# Recognition of a bacterial zinc finger/thioredoxin protein by a minibinder

The target is a bacterial zinc finger/thioredoxin putative domain-containing protein.

Target sequence: MSDVAVGKEVLSQCSKCKLALAHLIVSMKSDSAIGKVKCKTCQSIHAYKDPSKSKSRQLRTSKISSKRPEQSISDIWLEAVNKSQTKSRPYAMNTHFMVGDILDHPQFGPGVVERLIDSNKIEVIFRHQIKTLMHNKK

Starting binder sequence: SKLSDEDLADILEEIGELIEENGSAEDQETKDLKDAFKSVAKSGSKEAIKDAFDVLVSYGYIDEDEVDVDEFADFIKSDEAKAIVKAIAKN

A model of the two together, with the target as the first chain:
Amino acid sequence: MSDVAVGKEVLSQCSKCKLALAHLIVSMKSDSAIGKVKCKTCQSIHAYKDPSKSKSRQLRTSKISSKRPEQSISDIWLEAVNKSQTKSRPYAMNTHFMVGDILDHPQFGPGVVERLIDSNKIEVIFRHQIKTLMHNKK
Amino acid sequence: SKLSDEDLADILEEIGELIEENGSAEDQETKDLKDAFKSVAKSGSKEAIKDAFDVLVSYGYIDEDEVDVDEFADFIKSDEAKAIVKAIAKN
Repeated sequence: MSDVAVGKEVLSQCSKCKLALAHLIVSMKSDSAIGKVKCKTCQSIHAYKDPSKSKSRQLRTSKISSKRPEQSISDIWLEAVNKSQTKSRPYAMNTHFMVGDILDHPQFGPGVVERLIDSNKIEVIFRHQIKTLMHNKK
Repeated sequence: SKLSDEDLADILEEIGELIEENGSAEDQETKDLKDAFKSVAKSGSKEAIKDAFDVLVSYGYIDEDEVDVDEFADFIKSDEAKAIVKAIAKN
């Protein structure tokens, strides 16, 4: 906490790498608030993002929501991935996905399309969560 | 556990920086982000704003559990957000 200053190293979420990585502090917003940081991996300069806030949300299985069947989601996901014989396709909003397709999401990793919603959305089961994503957008 | 307006502004600024760095890239994510924010800048309609919200959720930049579309819409109409959106749309 007390070693937060320009030139010091901090852990920050990198929006380009989409990972919590080491950054160098480039500027401060105030005496106690980090402004901009430079990713040591990709060299991009961006605003500081506390990875504990992002990480804790992506680890929903360890929170008060653990009463939900998070392990059941992981079991469903693993079974679906193991049953699929099609190669995964990168997620993109312009790609047309069907129930049972495997997609590679840049943030969430591999997921299985569980159902279609309207003409433009899919419900996707990822390892630890279910997300509604856009697809088939012209 | 909801995102503040400052958090949303930081996310939009990071998206703008990513787009600027990838300006010549053929990356589909960058194109989708640009198109969504161009629509918001051009029309400002509820439909364009909802579409931009869904794009951000779809690519994982925001979580619909932390901010709903109404809160996003209120933020996106602020003077601060409009300036960032215009910068994104220009690239």

All structures and effects on binding described here are computed estimates, presumably reasonable but never measured.

## The acidic side chains of helices 1 and 3

The first design has aspartate in place of the binder's Glu17, glutamate in place of Asp51 and asparagine in place of Lys90. It is predicted to bind about as strongly as the starting binder. Glu51 preserves the salt bridge to target Lys137, the shorter Asp17 loses the one to target Lys36, and position 90 makes no lasting contact either way. The starting binder remains the running best.

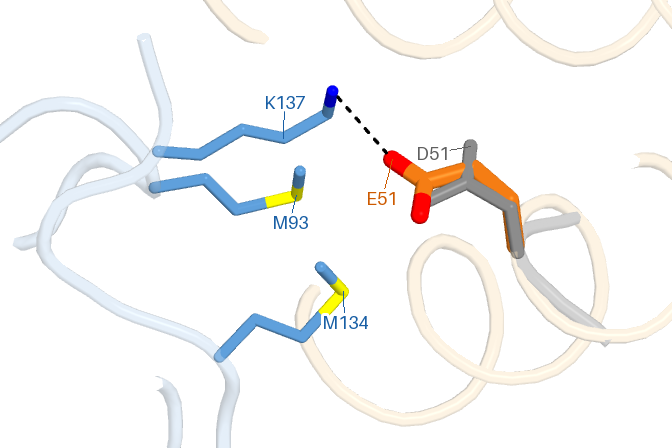
Glutamate (orange) in place of Asp51 (gray), with target Met93, Met134 and Lys137 in blue. The close-ups each come from a single predicted structure, whose polar contacts are dashed; the discussion ignores those that don't recur across predictions.

When histidine in place of Leu18, methionine in place of Tyr59 and tryptophan in place of Asp63 are modeled, the complex is greatly destabilized. No reliable pose emerges, so only the old contacts offer clues. Tyr59 lies against target Tyr91 and Met93, and Asp63 pairs with target Lys131; losing either the ring or the charge could be costly.

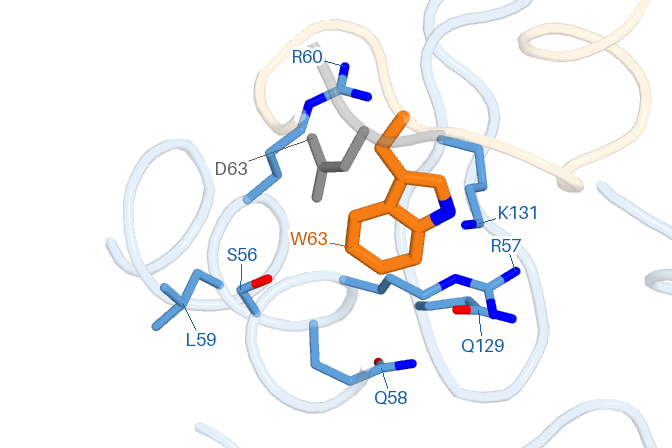
Tryptophan in place of Asp63, with target Arg57, Arg60, Gln129 and Lys131.

Proline in place of Asp51, glycine in place of Asp54 and lysine in place of Glu66 severely destabilize the predicted complex, leaving the binder's position uncertain. The acids that pair with target Lys137 and Lys121 are gone, and both proline and glycine may weaken helix 3. Glu66 has no regular partner to lose.

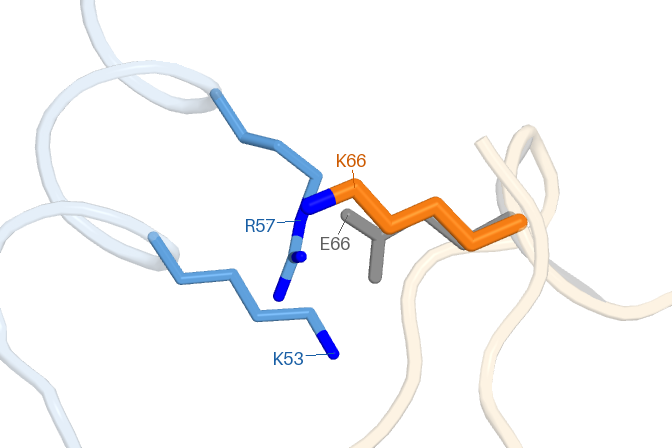
Lysine in place of Glu66, overlaid on the earlier pose beside target Lys53 and Arg57.

Aspartate in place of both Glu17 and Glu47, with leucine in place of Asp54, is computed to be highly unfavorable for binding. Again the binder cannot be placed reliably. Asp17 has already been tolerated and Glu47 has no stable contact, so suspicion falls on Leu54, which cannot form the salt bridge to target Lys121. The starting binder still stands.

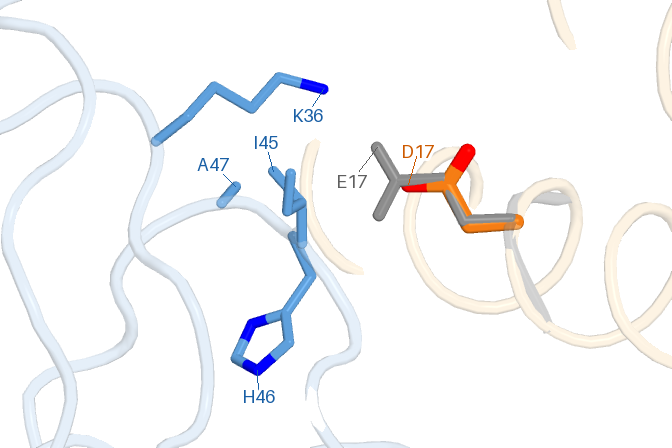
Aspartate in place of Glu17, overlaid on the earlier pose beside target Lys36 and His46.

## Helix 3 and the loop beyond it

The design with phenylalanine in place of Leu18 and tryptophan in place of both Asp54 and Tyr59 is expected to bind more strongly, and becomes the running best. In a shifted pose, Trp54 exchanges the salt bridge for packing against target Lys121 and Thr132, while still touching Met134. A broad indole plausibly suits the hydrocarbon parts of these side chains.

Trp59 gives up tyrosine's packing and backbone hydrogen bond at target Met93, but covers target Tyr91, Ala92 and Pro106. Phe18 rests on target Ser15 and Lys16, where leucine only grazed Ser15. The gain cannot be assigned to any single replacement.

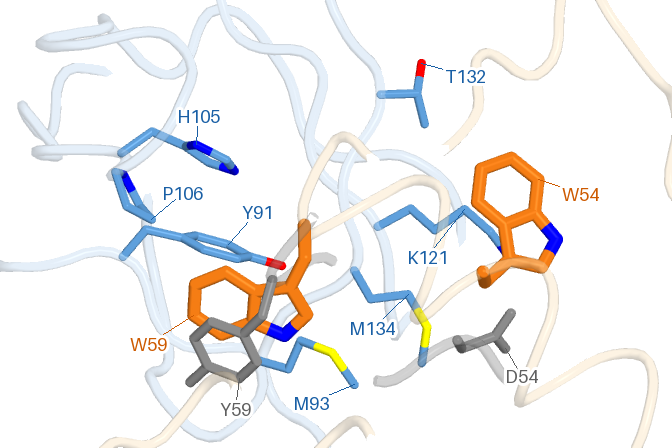
Tryptophans in place of Tyr59 and Asp54, with target Tyr91, Pro106, Lys121, Thr132 and Met134.

Phenylalanine in place of Glu14, tryptophan in place of Asn22 and glutamate in place of Tyr61 appear to compromise predicted binding. The pose moves, and neither new ring finds a partner. Tyr61 engages target Lys18, Arg57 and Arg60, whereas Glu61 merely brushes target Gln107, suggesting that a complementary charge does not make up for the ring.

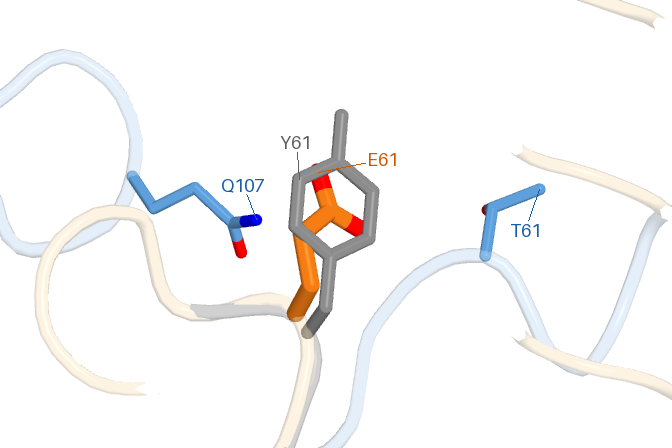
Glutamate in place of Tyr61, with target Thr61 and Gln107.

The design with glutamate in place of Trp54, tyrosine in place of Val55 and leucine in place of Ile62 is predicted to bind far less strongly. It has no dependable pose. Possible causes are the loss of the indole's packing and crowding by tyrosine where valine meets target Met93. Ile62 has only marginal contacts to lose.

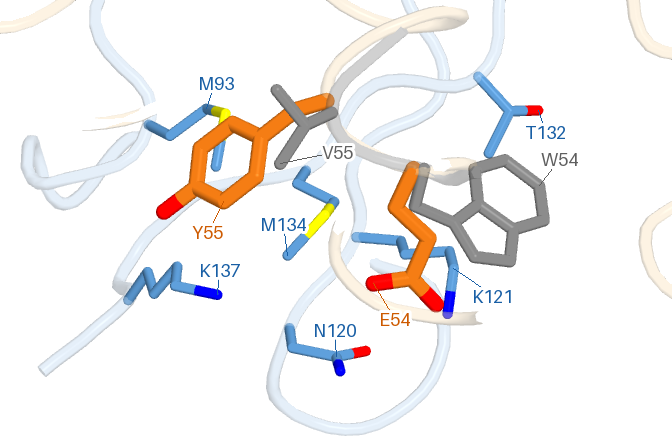
Glutamate in place of Trp54 and tyrosine in place of Val55, overlaid on the earlier pose with target Met93, Lys121 and Met134.

## Around the target's Met93 loop

When phenylalanine in place of Lys2, glutamate in place of Asp32 and alanine in place of Lys86 are modeled, the complex is stabilized, giving a new running best. Asp32 only leans on target Met93; Glu32, longer by one methylene, also forms hydrogen bonds to the backbone of target Met93 and Asn94. This reach is the likeliest explanation, since positions 2 and 86 have no persistent contacts, although their effects are not tested separately.

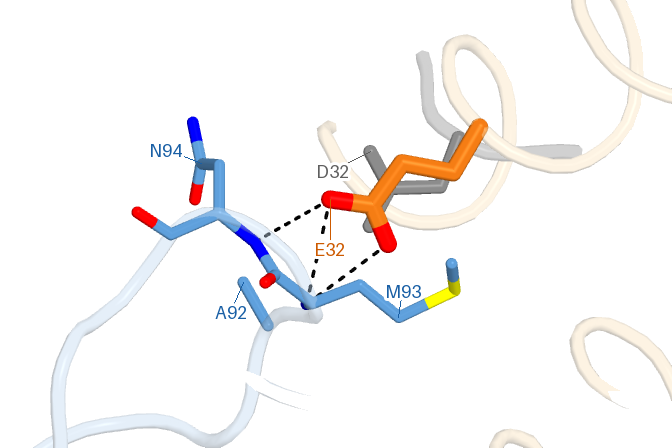
Glutamate in place of Asp32, with target Ala92, Met93 and Asn94.

Aspartate in place of Glu32, leucine in place of Trp54 and tyrosine in place of Trp59 greatly destabilize the computed complex. Asp32 finds target Lys137 but loses the backbone hydrogen bonds. Leu54 no longer reaches target Thr132, and Tyr59 touches target Met93 instead of Tyr91, Ala92 and Pro106. Keeping a side chain acidic, hydrophobic or aromatic seems insufficient when all three shrink together.

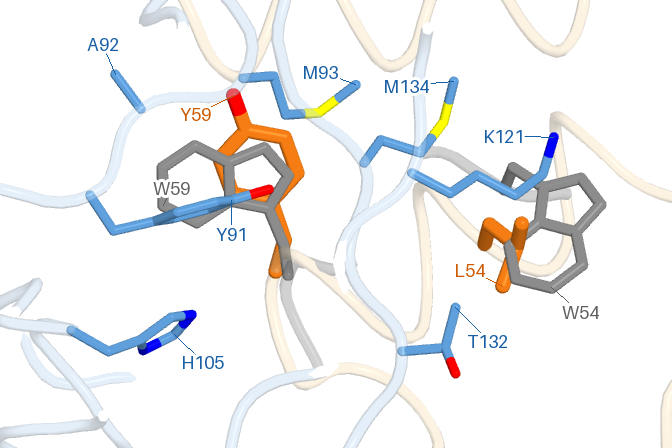
Tyrosine in place of Trp59 and leucine in place of Trp54, with target Tyr91, Met93, Lys121 and Met134.

Leucine in place of Ile11, tyrosine in place of Trp59 and phenylalanine in place of Tyr61 are predicted to be very unfavorable for binding. Tyr59 packs on the target and recovers its hydrogen bond to the Met93 backbone, but misses Ala92. The binder also shifts: positions 11, 61 and 66 all let go of target Arg60, which may explain why such conservative replacements cost so much.

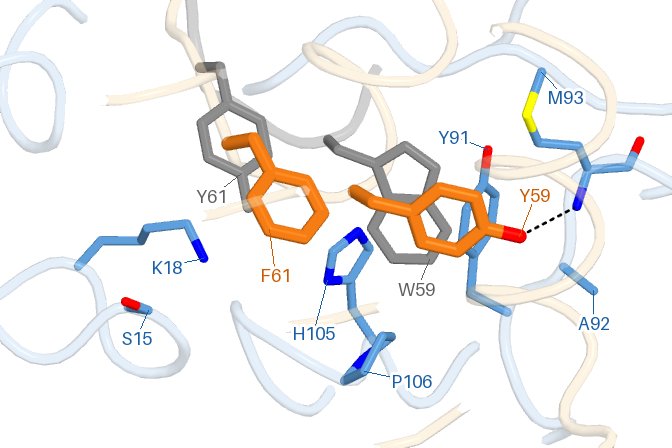
Tyrosine in place of Trp59 and phenylalanine in place of Tyr61, with target Lys18, Tyr91, Met93 and Pro106.

## The binder's acidic loop and adjoining helices

Glutamine in place of Glu20, tyrosine in place of Ile62 and aspartate in place of Glu66 amount to a loss in expected binding. Positions 20 and 62 have no settled contact before or after. Glu66, however, pairs with target Arg60 and lies against target Ile64, while Asp66 does neither in the altered pose, perhaps because it is too short.

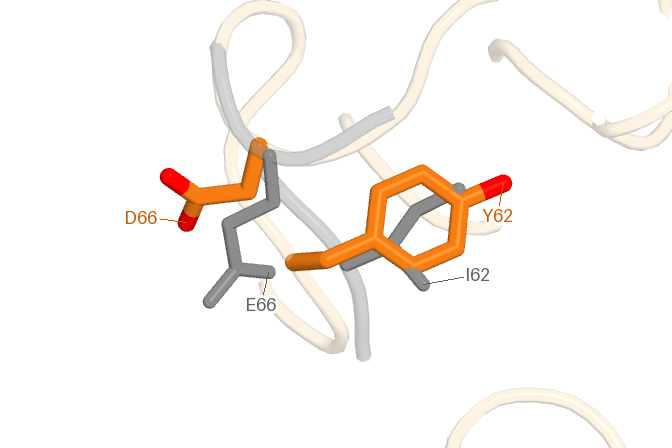
Aspartate in place of Glu66 and tyrosine in place of Ile62, with the old binder overlaid on the new pose.

Aspartate in place of both Phe18 and Trp54, with tyrosine in place of Trp59, appears to compromise modeled binding severely. The pose changes, Asp18 leaves target Ser15, and Asp54 retains only target Met134, without regaining its original salt bridge. Tyr59 trades target Ala92 and Pro106 for Met93. The result supports the value of the large rings as a group.

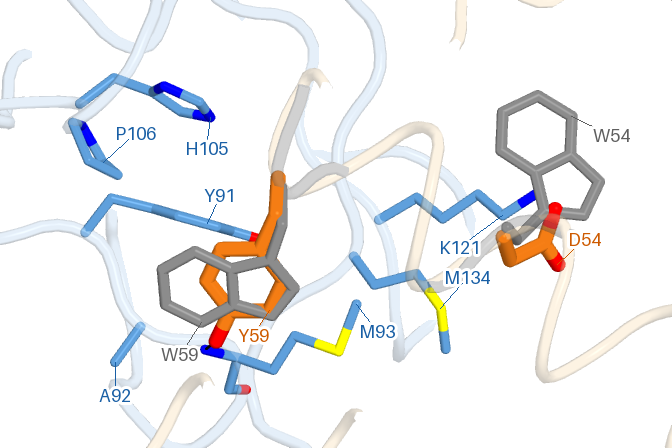
Tyrosine in place of Trp59 and aspartate in place of Trp54, with target Tyr91, Met93, Lys121 and Met134.

The design with aspartate in place of Leu3, leucine in place of Glu32 and glutamate in place of Ser58 is predicted to bind much less strongly. Its pose is unresolved. Ser58 normally nestles among target Tyr91, Met93 and Leu133 and bonds to the backbone of target Met134, so a long, charged side chain may not fit. Leucine also cannot reproduce the hydrogen bonds of Glu32, while Leu3 has only a glancing contact to lose.

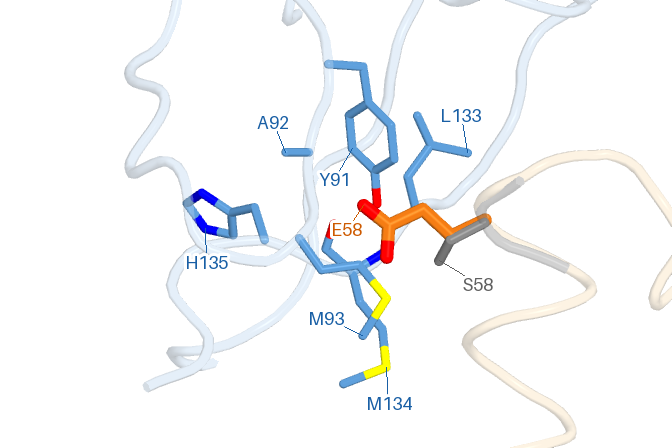
Glutamate in place of Ser58, overlaid on the earlier pose with target Tyr91, Met93, Leu133 and Met134.

When methionine in place of Glu29, phenylalanine in place of Glu32 and glutamate in place of Asp51 are modeled, the complex is strongly destabilized. In a displaced pose, Met29 touches target Lys16 but forfeits the salt bridge to target Lys18. Phe32 lies on target Met93, Asn94 and Lys137 without hydrogen bonding. Since Glu51 keeps its salt bridge, the likely fault is that the new packing does not repay the lost polar bonds.

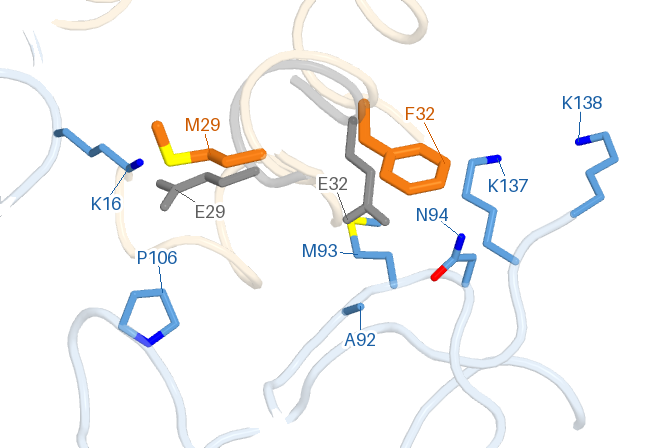
Phenylalanine in place of Glu32 and methionine in place of Glu29, with target Lys16, Met93, Asn94 and Lys137.

Arginine in place of Asp10, valine in place of Ile62 and phenylalanine in place of Asp65 destabilize the predicted complex. Phe65 loses the salt bridge to target Lys67, while Arg10 and Val62 only skim target Lys53 and Lys131, respectively. Making the binder less negative probably suits this lysine-rich surface poorly.

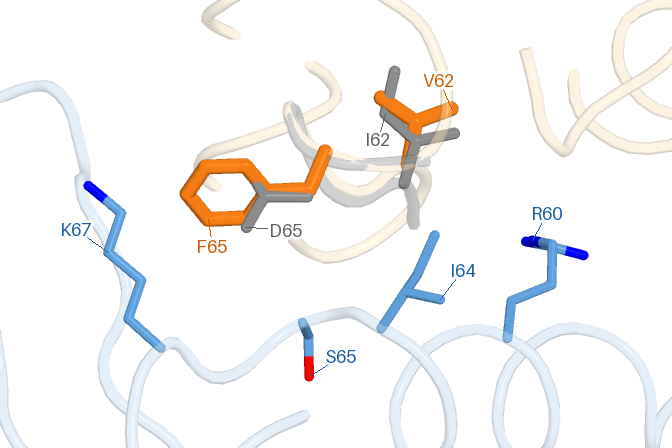
Phenylalanine in place of Asp65 and valine in place of Ile62, with target Arg60, Ile64 and Lys67.

## The edge of helix 1 and the middle of helix 3

Leucine in place of Asp7, aspartate in place of Glu17 and glutamine in place of Glu21 are computed to be unfavorable for binding. The binder moves, and none of the new side chains holds on to the target. Position 17 loses its salt bridge to target Lys49, position 21 releases target His46 and the Ala47 backbone, and Glu66 parts from target Arg60. Reduced negative charge may again contribute.

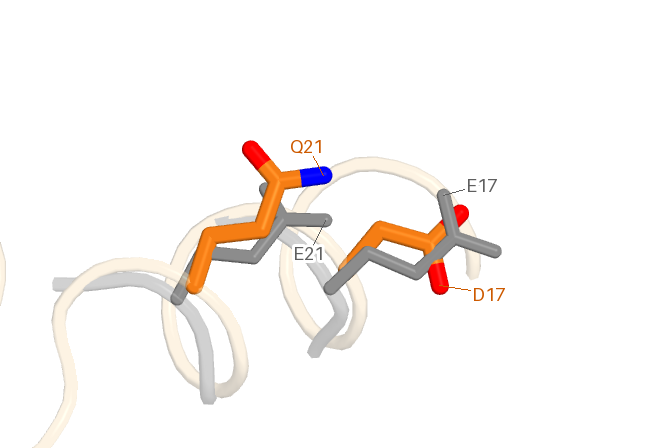
Glutamine in place of Glu21 and aspartate in place of Glu17, with the old binder overlaid on the new pose.

Aspartate in place of Glu17, alanine in place of Val55 and serine in place of Asp68 amount to a gain in expected binding, and this design becomes the running best. The replaced residues' contacts do not explain it: Asp17 loses the bridge to target Lys49, Ala55 meets target Met93 as valine does, and Ser68 has no fixed partner. Elsewhere, Asp10 gains target Lys55 and Glu14 bonds to target Ser54, so the benefit may be indirect.

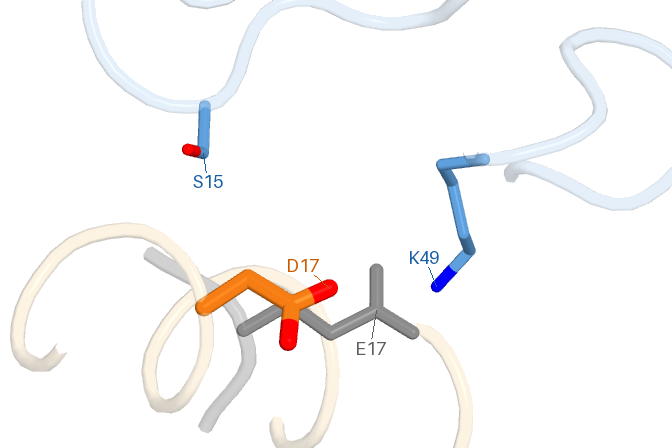
Aspartate in place of Glu17, with target Ser15 and Lys49.

Serine in place of Glu14, glutamate in place of Asp51 and valine in place of Ala55 appear to compromise predicted binding. Glu51 and Val55 keep their respective target partners, Lys137 and Met93. Ser14, however, loses the hydrogen bond to target Ser54, and as the pose shifts, Asp10 and Glu21 stop packing against target Lys55 and His46. A looser hold by helix 1 is a plausible cause.

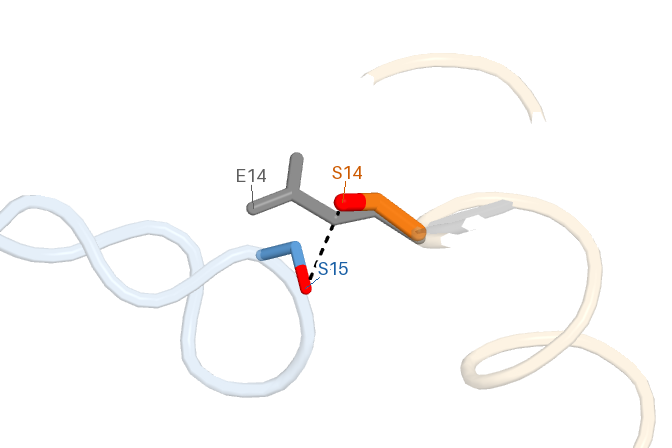
Serine in place of Glu14, with target Ser15.

## The whole interface

The best design overall carries Phe2, Asp17, Phe18, Glu32, Trp54, Ala55, Trp59, Ser68 and Ala86. It is predicted to bind far better than the starting binder, through a confidently modeled interface.

Final binder sequence: SFLSDEDLADILEEIGDFIEENGSAEDQETKELKDAFKSVAKSGSKEAIKDAFWALVSWGYIDEDEVSVDEFADFIKSDEAKAIVAAIAKN

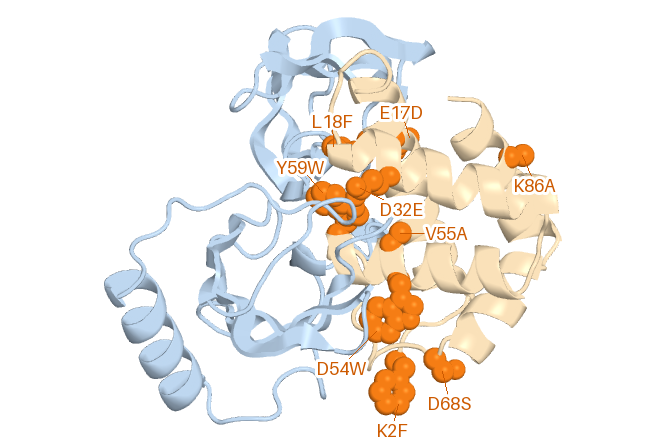
The final complex, with the target pale blue, the binder pale orange and side chains that differ from the start as orange spheres.

The predictions favor a binder whose helix 3 combines large rings with small side chains. Trp54 spreads over target Lys121, Thr132 and Met134, and Trp59 over target Tyr91, Ala92 and Pro106. Between them, Ala55 and Ser58 sit against target Met93, with the serine also hydrogen bonding to target His105 and Met134. From helix 2, Glu32 has the length and chemistry to bond to the target backbone at Met93 and Asn94.

Around this core, the favored design meets a basic surface with acids: binder Asp7, Glu29, Asp51, Asp63, Asp65 and Glu66 pair with target Lys55, Lys18, Lys137, Lys131, Lys67 and Arg60, respectively. The binder's Glu14, Phe18, Glu21 and Tyr61 add packing or hydrogen bonds, while the salt bridge at position 17 appears dispensable.

Because the replacements come in groups, each preference is an inference. Taken together, the predictions argue against shrinking the tryptophans, placing bulky residues at binder positions 55 or 58, shortening Glu32 or making it hydrophobic, replacing Tyr61, putting helix breakers in helix 3, and removing the charge from acids that pair with the target.